# Shaping a nanobody against an ABM domain-containing protein

The site on this ABM domain-containing protein from Sphingomonadales poses a mixed chemical problem. A helix exposes leucines and alanines, with an aspartate at its start and arginines on and beside it. A binder must cover nonpolar surface while leaving those charges access to water or polar partners. All structures and binding effects described here are computed, and none has been measured.

Target sequence: MLTVLLIGRIKPGRELEFEKKIADLFRLVSEEPGCHGVTWGLTEVPGQYALIERYADSAALLAHRTSSHMKEHGPSLSELFDGSPTIVRFIENGDLLA

Starting nanobody (VHH): QVQLQESGGGLVQAGGSLRLSCAASGRTSSLLAQGWFRQAPGKEREFVTAIDVRRGTANYADSVKGRFTISRDNAKNTAYLQMNSLKPEDTAVYYCAGLAPDPRNPDSLITYWGQGTQVTVSS

This is the structural model for those sequences.
């Protein structure tokens, strides 16, 4: 299981727009054959969101990154971030480089 | 910094088989995955299959499960797509893709694309 964790702040005043867009996009992502689950939410830091995406492996991540729904909706979502988000990728209960 | 070259496309009768190759060259040690996408005339490019380079695990689109098999020769940095029980709706340009860290920003990933190879399945 390859997990993507994204943490980022949303531009002030754009939070409701972000929540609508991510809810719609994650519904589509959850339908990907290689996706094992997605979730998002606010952290304890005002305006900061965490996104978690679980993929079977790097092949599933390639399929995700190149999907029509990511091509269509990804850019408008990414423009809502205030600065660059932090993105971490890891193997659940495992060694990423083993 | 990674180059991908497809080969093996052609004309085949429905029910037949075809094997595509995707040779990777350049900085191939950083490849995380290789895969195949296809684009039929008037349609958007769609995912077909991909293989994880380190694990050898594969993912398939529902439309090709049971008919297509992806494999990889790690020594040659080459992915293969075995296509069996071909149907006219499999007719498309098939593109190889590769996922790797961006050499200019290693915290980011980049997708590399091949030039495409035509597969035509006659009824």
């Amino acid at each position: 299981m390859l997990t993507v964790l994204l943490i980022g702040r949303i531009k002030p005043g754009r939070e409701l727009e972000f929540e609508k867009k991510i809810a719609d996009l994650f519904r589509l992502v959850s339908e990907e054959p290689g996706c094992h689950g997605v979730t998002w939410g606010l952290t304890e830091v005002p305006g900061q969101y965490a996104l978690i995406e679980r993929y079977a492996d790097s092949a599933a991540l390639l399929a995700h990154r190149t999907s029509s729904h990511m091509k269509e909706h990804g850019p408008s979502l990414s423009e809502l971030f205030d600065g660059s988000p932090t993105i971490v990728r890891f193997i659940e209960n495992g060694d990423l480089l083993a | 910094q990674v180059q991908l070259q497809e080969s093996g496309g052609g004309l085949v009768q429905a029910g037949g088989s075809l094997r595509l190759s995707c040779a990777a060259s350049g900085r191939t040690s950083s490849l995380l995955a290789q895969g195949w996408f296809r684009q039929a005339p008037g349609k958007e490019r769609e995912f077909v299959t991909a293989i994880d380079v380190r694990r050898g695990t594969a993912n398939y689109a529902d439309s090709v499960k049971g008919r297509f098999t992806i494999s990889r020769d790690n020594a040659k940095n080459t992915a293969y797509l075995q296509m069996n029980s071909l149907k006219p709706e499999d007719t498309a340009v098939y593109y190889c893709a590769g996922l790797a860290p961006d050499p200019r920003n290693p915290d980011s990933l980049i997708t590399y694309w091949g030039q495409g190879t035509q597969v035509t399945v006659s009824s």

Residues are numbered sequentially along each chain, without an antibody numbering scheme.

In the starting model, the binder's Ala33, Phe37, Ala97 and Leu99 surround the target's helical Leu62, while framework residues Phe47 and Trp113 rest on the target's Ala63 and Thr66. CDR2 hydrogen-bonds to the target's Asp57, Ser58 and Ala60, and the CDR3 backbone to its Arg65 and Arg89. Each trial makes substitutions in the binder and is compared with the best design so far.

## Trial 1: Gln34 to Met and Thr57 to Ser

Predicted binding is stronger with Gln34 to Met and Thr57 to Ser, and both are carried forward. In CDR1, Met34 only grazes the target's Leu62, as glutamine did. In CDR2, Ser57 sheds a methyl group but keeps the hydroxyl that hydrogen-bonds to the target's Asp57. These unchanged contacts do not explain the gain.

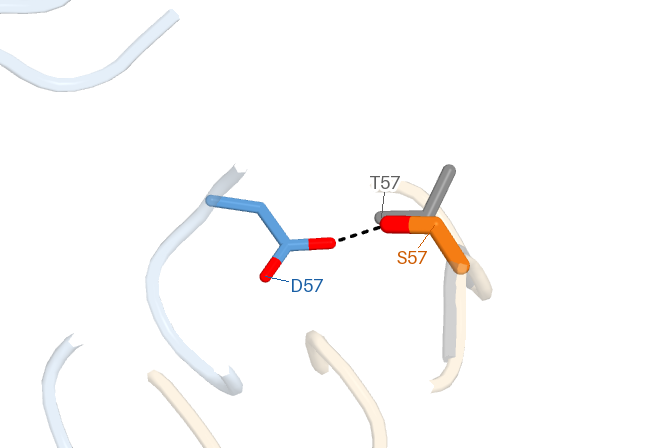
Thr57 to Ser beside the target's Asp57, with the old side chain gray, the new one orange and the target blue. In every panel, a dashed line is a polar contact in that particular model; a bond that most other predictions lack is treated as absent in the text.

## Trial 2: Ser57 to Asn and Ile110 to Tyr

Ser57 to Asn with Ile110 to Tyr ranks about the same, and neither is kept. Asparagine loses the hydrogen bond to the target's Asp57, while CDR3 position 110 skims the target's Arg65 with either side chain. The binder's Arg54 gains a hydrogen bond to the target's Leu97 backbone and packing against Ala98, which may offset the loss.

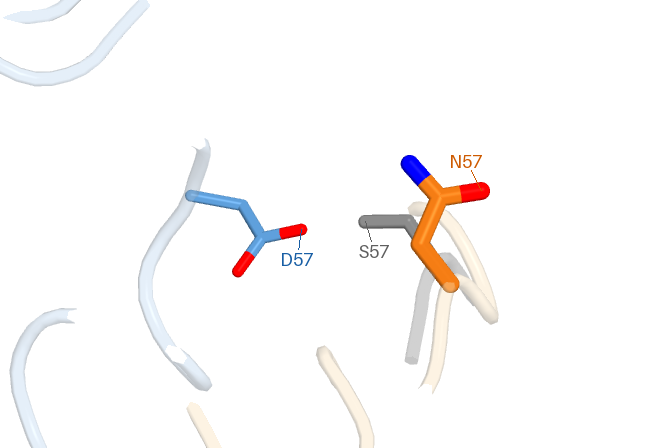
Ser57 to Asn near the target's Asp57.

## Trial 3: Leu99 to Arg and Asp107 to Trp

Together, Leu99 to Arg and Asp107 to Trp are predicted to destabilize the complex greatly. Leu99 had covered the target's Leu61, Leu62 and Arg65, and Asp107's backbone had bonded to the target's Arg89. The variant has no reliable placement. A positive charge among leucines and beside another arginine is a plausible cause, though the bulky tryptophan may contribute.

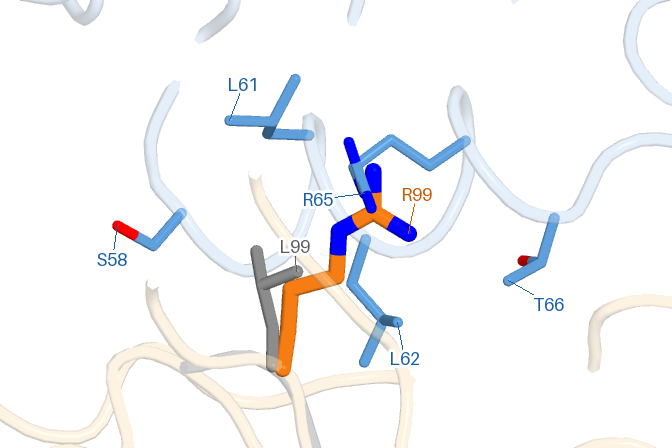
Leu99 to Arg, overlaid on the earlier pose, with the target's Leu61, Leu62 and Arg65.

## Trial 4: Arg55 to Leu and Ser108 to Ala

Predicted binding is essentially unchanged by Arg55 to Leu and Ser108 to Ala, so the best design so far stands. CDR2 position 55 gives up packing on the target's Ile91 for a glancing contact with Asp57. Position 108 stays at the fringe of the target's Arg89. Neither original side chain appears essential.

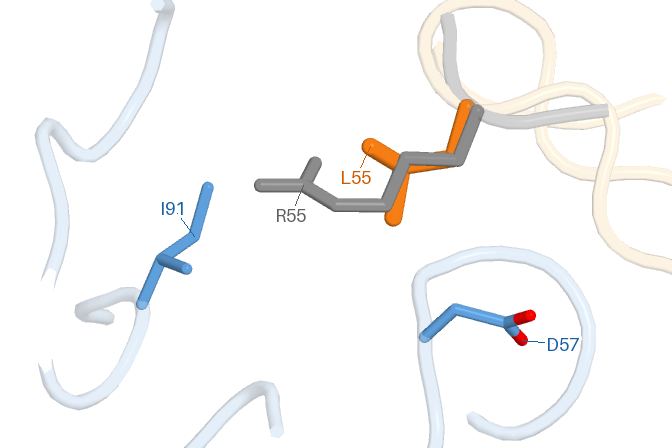
Arg55 to Leu with the target's Asp57 and Ile91.

## Trial 5: Arg54 to Gly and Asp107 to Phe

The design with Arg54 to Gly and Asp107 to Phe ranks worse and is dropped. Arg54 reaches from CDR2 to hydrogen-bond with the backbone of the target's Asp95, Leu96 and Ala98, whereas glycine makes no lasting contact. Phe107 retains the backbone bond to the target's Arg89. Releasing the target's tail is the likelier cost, although the substitutions are not tested separately.

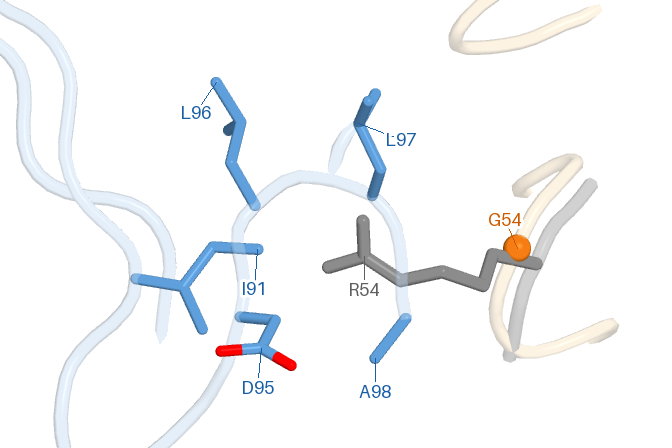
Arg54 to Gly with the target's Ile91 and Asp95 through Ala98.

## Trial 6: Gly35 to Pro and Ile51 to Asn

Gly35 to Pro and Ile51 to Asn make predicted binding much weaker. The original residues only brush the target's Leu62 and Ala59, respectively, yet the variant cannot be placed with confidence. The damage may be internal, since proline constrains the backbone and asparagine puts a polar group where nanobodies usually bury a hydrophobic one.

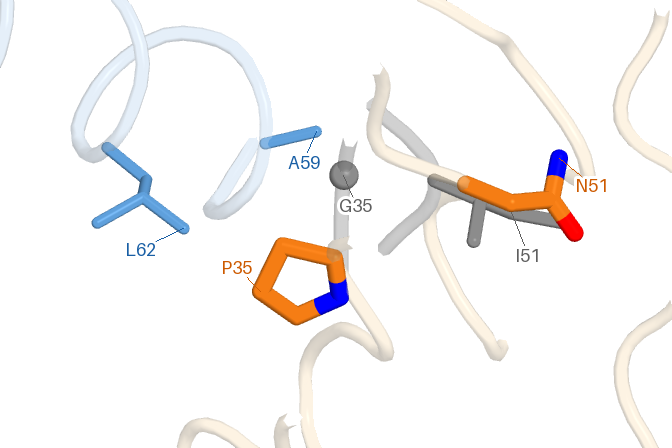
Gly35 to Pro and Ile51 to Asn with the target's Ala59 and Leu62.

## Trial 7: Asp52 to Val and Leu109 to Glu

A large drop in rank follows Asp52 to Val and Leu109 to Glu, and the binding pose becomes uncertain. Despite lying near the target's like-charged Asp57, Asp52 hydrogen-bonds to the target's Ser58 backbone, which a valine side chain cannot do. Leu109 packs against the target's Arg89 and bonds to Arg65 through its backbone. Glutamate looks complementary to those arginines, but hydrogen bonding and packing may matter more here than charge.

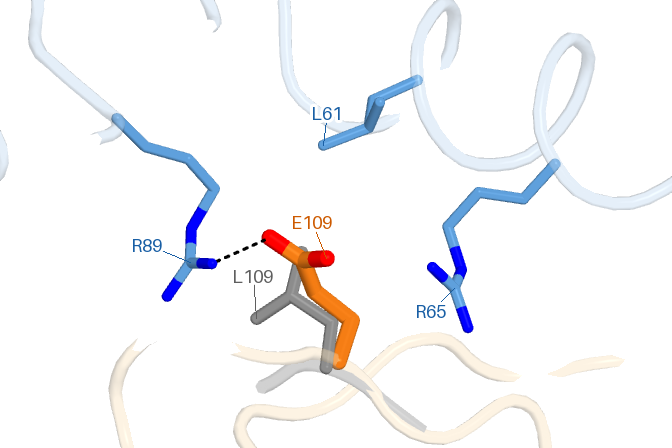
Leu109 to Glu with the target's Leu61, Arg65 and Arg89.

## Trial 8: Asp52 to Glu and Arg55 to Lys

Asp52 to Glu and Arg55 to Lys are predicted to destabilize the complex severely. Both preserve charge, yet no dependable pose emerges. Arg55, which rests on the target's Ile91, was replaced at little apparent cost in trial 4, so suspicion falls on position 52. Glutamate's extra methylene may carry its carboxylate past the target's Ser58 backbone.

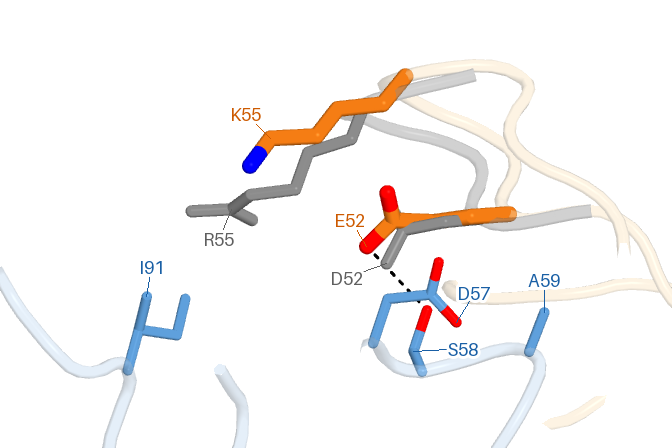
Asp52 to Glu and Arg55 to Lys with the target's Asp57, Ser58, Ala59 and Ile91.

## Trial 9: Ser57 to Phe and Ile110 to Gln

With Ser57 to Phe and Ile110 to Gln, predicted binding is weaker. Phenylalanine cannot hydrogen-bond to the target's Asp57, and Gln110 remains marginal to the target's Arg65. The binder's Arg55 gains a bond to the target's Asp95 backbone and its Thr111 settles on Thr66, but this is not enough. Asparagine also lost the Asp57 bond without an overall penalty, so a nonpolar ring beside the charge may be the greater problem.

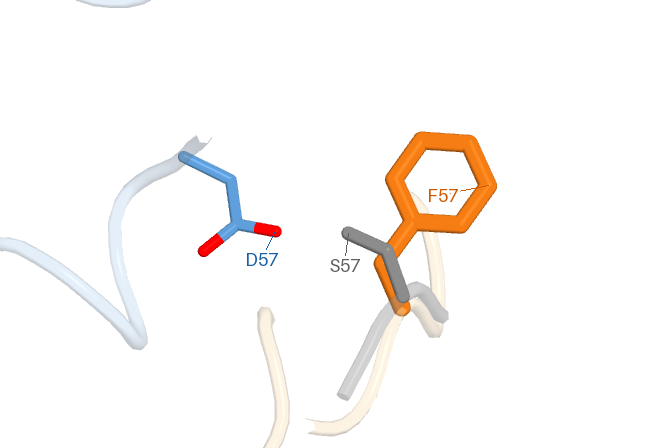
Ser57 to Phe near the target's Asp57.

## Trial 10: Leu32 to His and Ile51 to Tyr

Leu32 to His combined with Ile51 to Tyr ranks far worse. In CDR1, histidine keeps leucine's light contact with the target's Ser58 but loses those with Leu96 and Leu97. Tyr51, like isoleucine, just reaches the target's Ala59. Such small contact changes hardly explain the drop, and tyrosine may instead crowd the nanobody's interior.

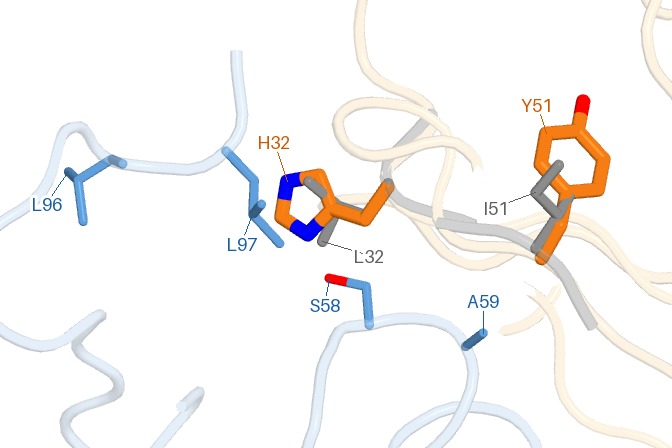
Leu32 to His and Ile51 to Tyr with the target's Ser58, Ala59, Leu96 and Leu97.

## Trial 11: Gly35 to Leu and Leu99 to Asp

Predicted binding is far weaker after Gly35 to Leu and Leu99 to Asp, with no trustworthy pose. Leucine adds bulk where glycine lay next to the target's Leu62. Aspartate puts a charge where Leu99 covered the target's Leu61 and Leu62, and burying it would probably cost more than the nearby Arg65 could repay. Either substitution could be responsible.

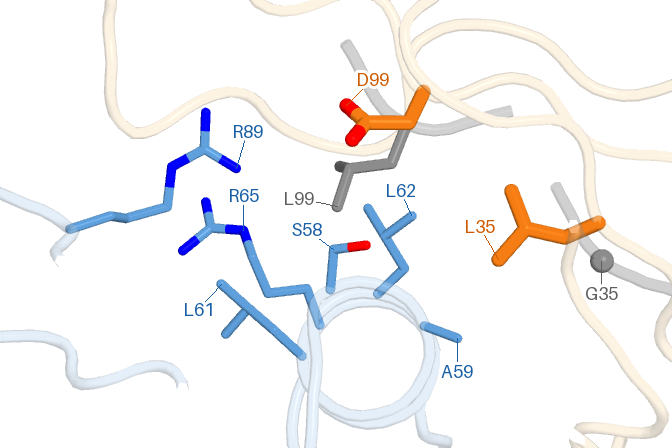
Leu99 to Asp and Gly35 to Leu with target residues including Leu61, Leu62 and Arg65.

## Trial 12: Asp52 to His and Ser57 to Arg

Asp52 to His and Ser57 to Arg lower the rank sharply, leaving the binder's position unresolved. On paper, they remove a repulsion and offer the target's Asp57 a salt bridge. They also replace the short side chains that hydrogen-bond to the target's Ser58 and Asp57, and larger groups may not fit this end of the helix.

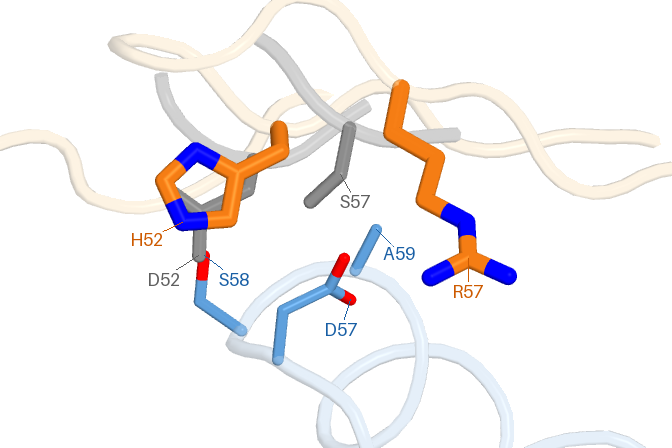
Asp52 to His and Ser57 to Arg with the target's Asp57, Ser58 and Ala59.

## Trial 13: Leu32 to Arg and Leu109 to Asn

The complex is predicted to be much less stable with Leu32 to Arg and Leu109 to Asn, and its arrangement is uncertain. Leu32 had lightly touched the target's Leu96 and Leu97, while Leu109 had lain against the target's Arg89. Both substitutions make a nonpolar side chain polar, so lost hydrophobic packing is a reasonable inference.

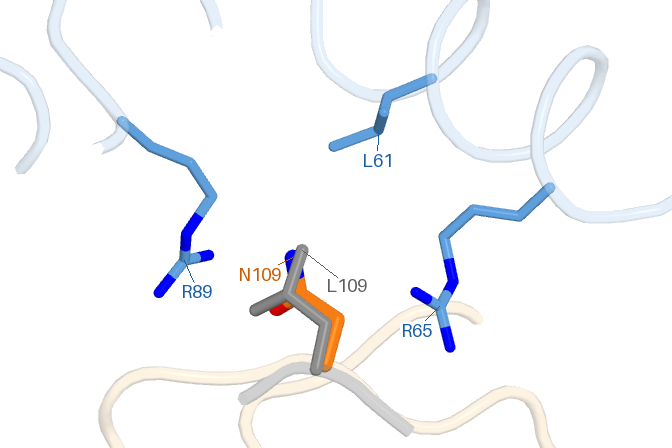
Leu109 to Asn with the target's Leu61, Arg65 and Arg89.

## Trial 14: Gly35 to Leu and Arg54 to Asn

Gly35 to Leu with Arg54 to Asn ranks much worse and yields no convincing pose. Asparagine may be too short to reproduce arginine's bonds to the target's tail. However, trial 5 removed that side chain entirely and kept a pose, which points toward Leu35 crowding the space near the target's Leu62.

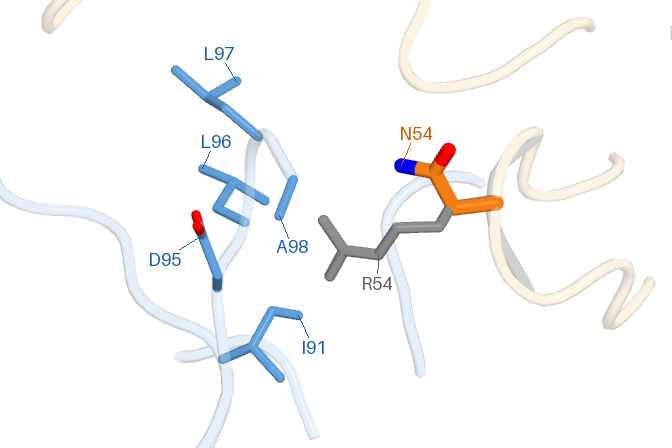
Arg54 to Asn, overlaid on the earlier pose, with the target's Ile91 and Asp95 through Ala98.

## Trial 15: Leu99 to Met and Asp107 to Asn

Leu99 to Met and Asp107 to Asn are predicted to stabilize the complex, and both enter the best design so far. Methionine still covers the target's Leu61 and Leu62 but packs on Ser58 in place of Arg65. Its flexible, nonpolar chain may follow the helix more closely. Asn107 drops a charge and retains the backbone bond to the target's Arg89, while the binder's Arg54 gains a bond to the target's Leu97 backbone. The gain belongs to the pair.

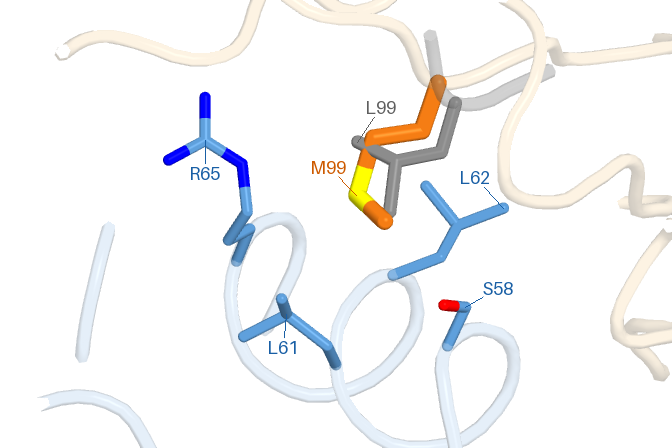
Leu99 to Met with the target's Ser58, Leu61, Leu62 and Arg65.

## Trial 16: Ala33 to Leu and Arg54 to Phe

Ala33 to Leu and Arg54 to Phe weaken predicted binding greatly, and no clear pose remains. Ala33 already fits against the target's Ser58 and Leu62, so leucine may overfill the space. Phenylalanine could in principle pack on the target's Leu97, as Arg54 does, but cannot supply arginine's hydrogen bond to its backbone.

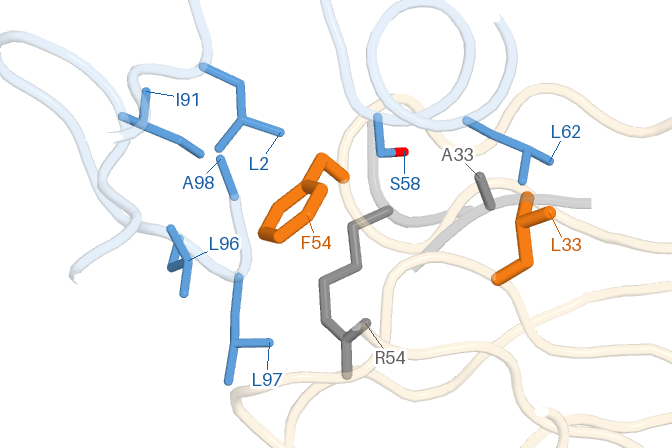
Arg54 to Phe and Ala33 to Leu with target residues including Ser58, Leu62 and Leu97.

## Trial 17: Pro101 to Leu and Thr111 to Ile

The design with Pro101 to Leu and Thr111 to Ile ranks better, and both CDR3 substitutions are kept. Proline had no persistent target contact, whereas Leu101 packs on the target's Leu97. Ile111 turns threonine's glancing contacts along the helix into packing on the target's Leu62. The binder's Asn107 also meets the target's Ile87, while its Leu109 loses packing on Leu61 and Arg65. Added burial of the target's leucines probably outweighs that loss.

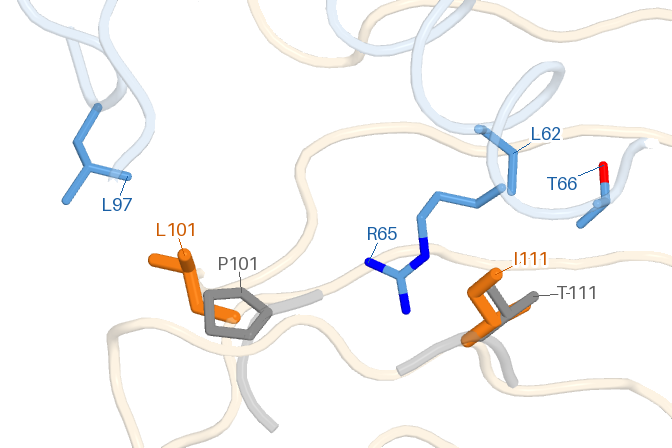
Thr111 to Ile and Pro101 to Leu with the target's Leu62, Arg65, Thr66 and Leu97.

## The final design

The best design overall carries Met34, Ser57, Met99, Leu101, Asn107 and Ile111. It ranks far better than the start, and its interface is predicted with confidence.

Final sequence: QVQLQESGGGLVQAGGSLRLSCAASGRTSSLLAMGWFRQAPGKEREFVTAIDVRRGSANYADSVKGRFTISRDNAKNTAYLQMNSLKPEDTAVYYCAGMALDPRNPNSLIIYWGQGTQVTVSS

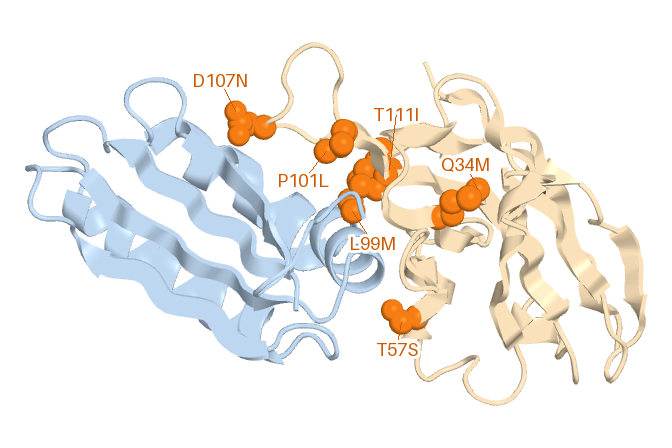
The final complex, with the target pale blue, the binder pale orange and side chains that differ from the start as orange spheres.

## What this target wants from a binder

Because substitutions came in pairs, preferences at single positions are inferences. The predictions favor a close, nonpolar fit around the target's helix, especially Leu62. The binder provides it with a small Ala33, a flexible Met99, Ile111 and the framework aromatics Phe37, Phe47 and Trp113.

At the target's Asp57 and Ser58, the models favor short hydrogen-bonding side chains, the binder's Asp52 and Ser57. The target's tail suits a long donor, Arg54, and a hydrophobic partner for Leu97, Leu101. The target's Arg65 and Arg89 are held by CDR3 backbone hydrogen bonds, with Leu109 packing alongside.

The predictions argue against a charge at binder position 99, polar replacements for Leu32 or Leu109, added bulk at Ala33 or Gly35, and replacing Ile51 or Asp52. Here, matching the target's charges appears less useful than preserving hydrogen-bond geometry and covering its leucines.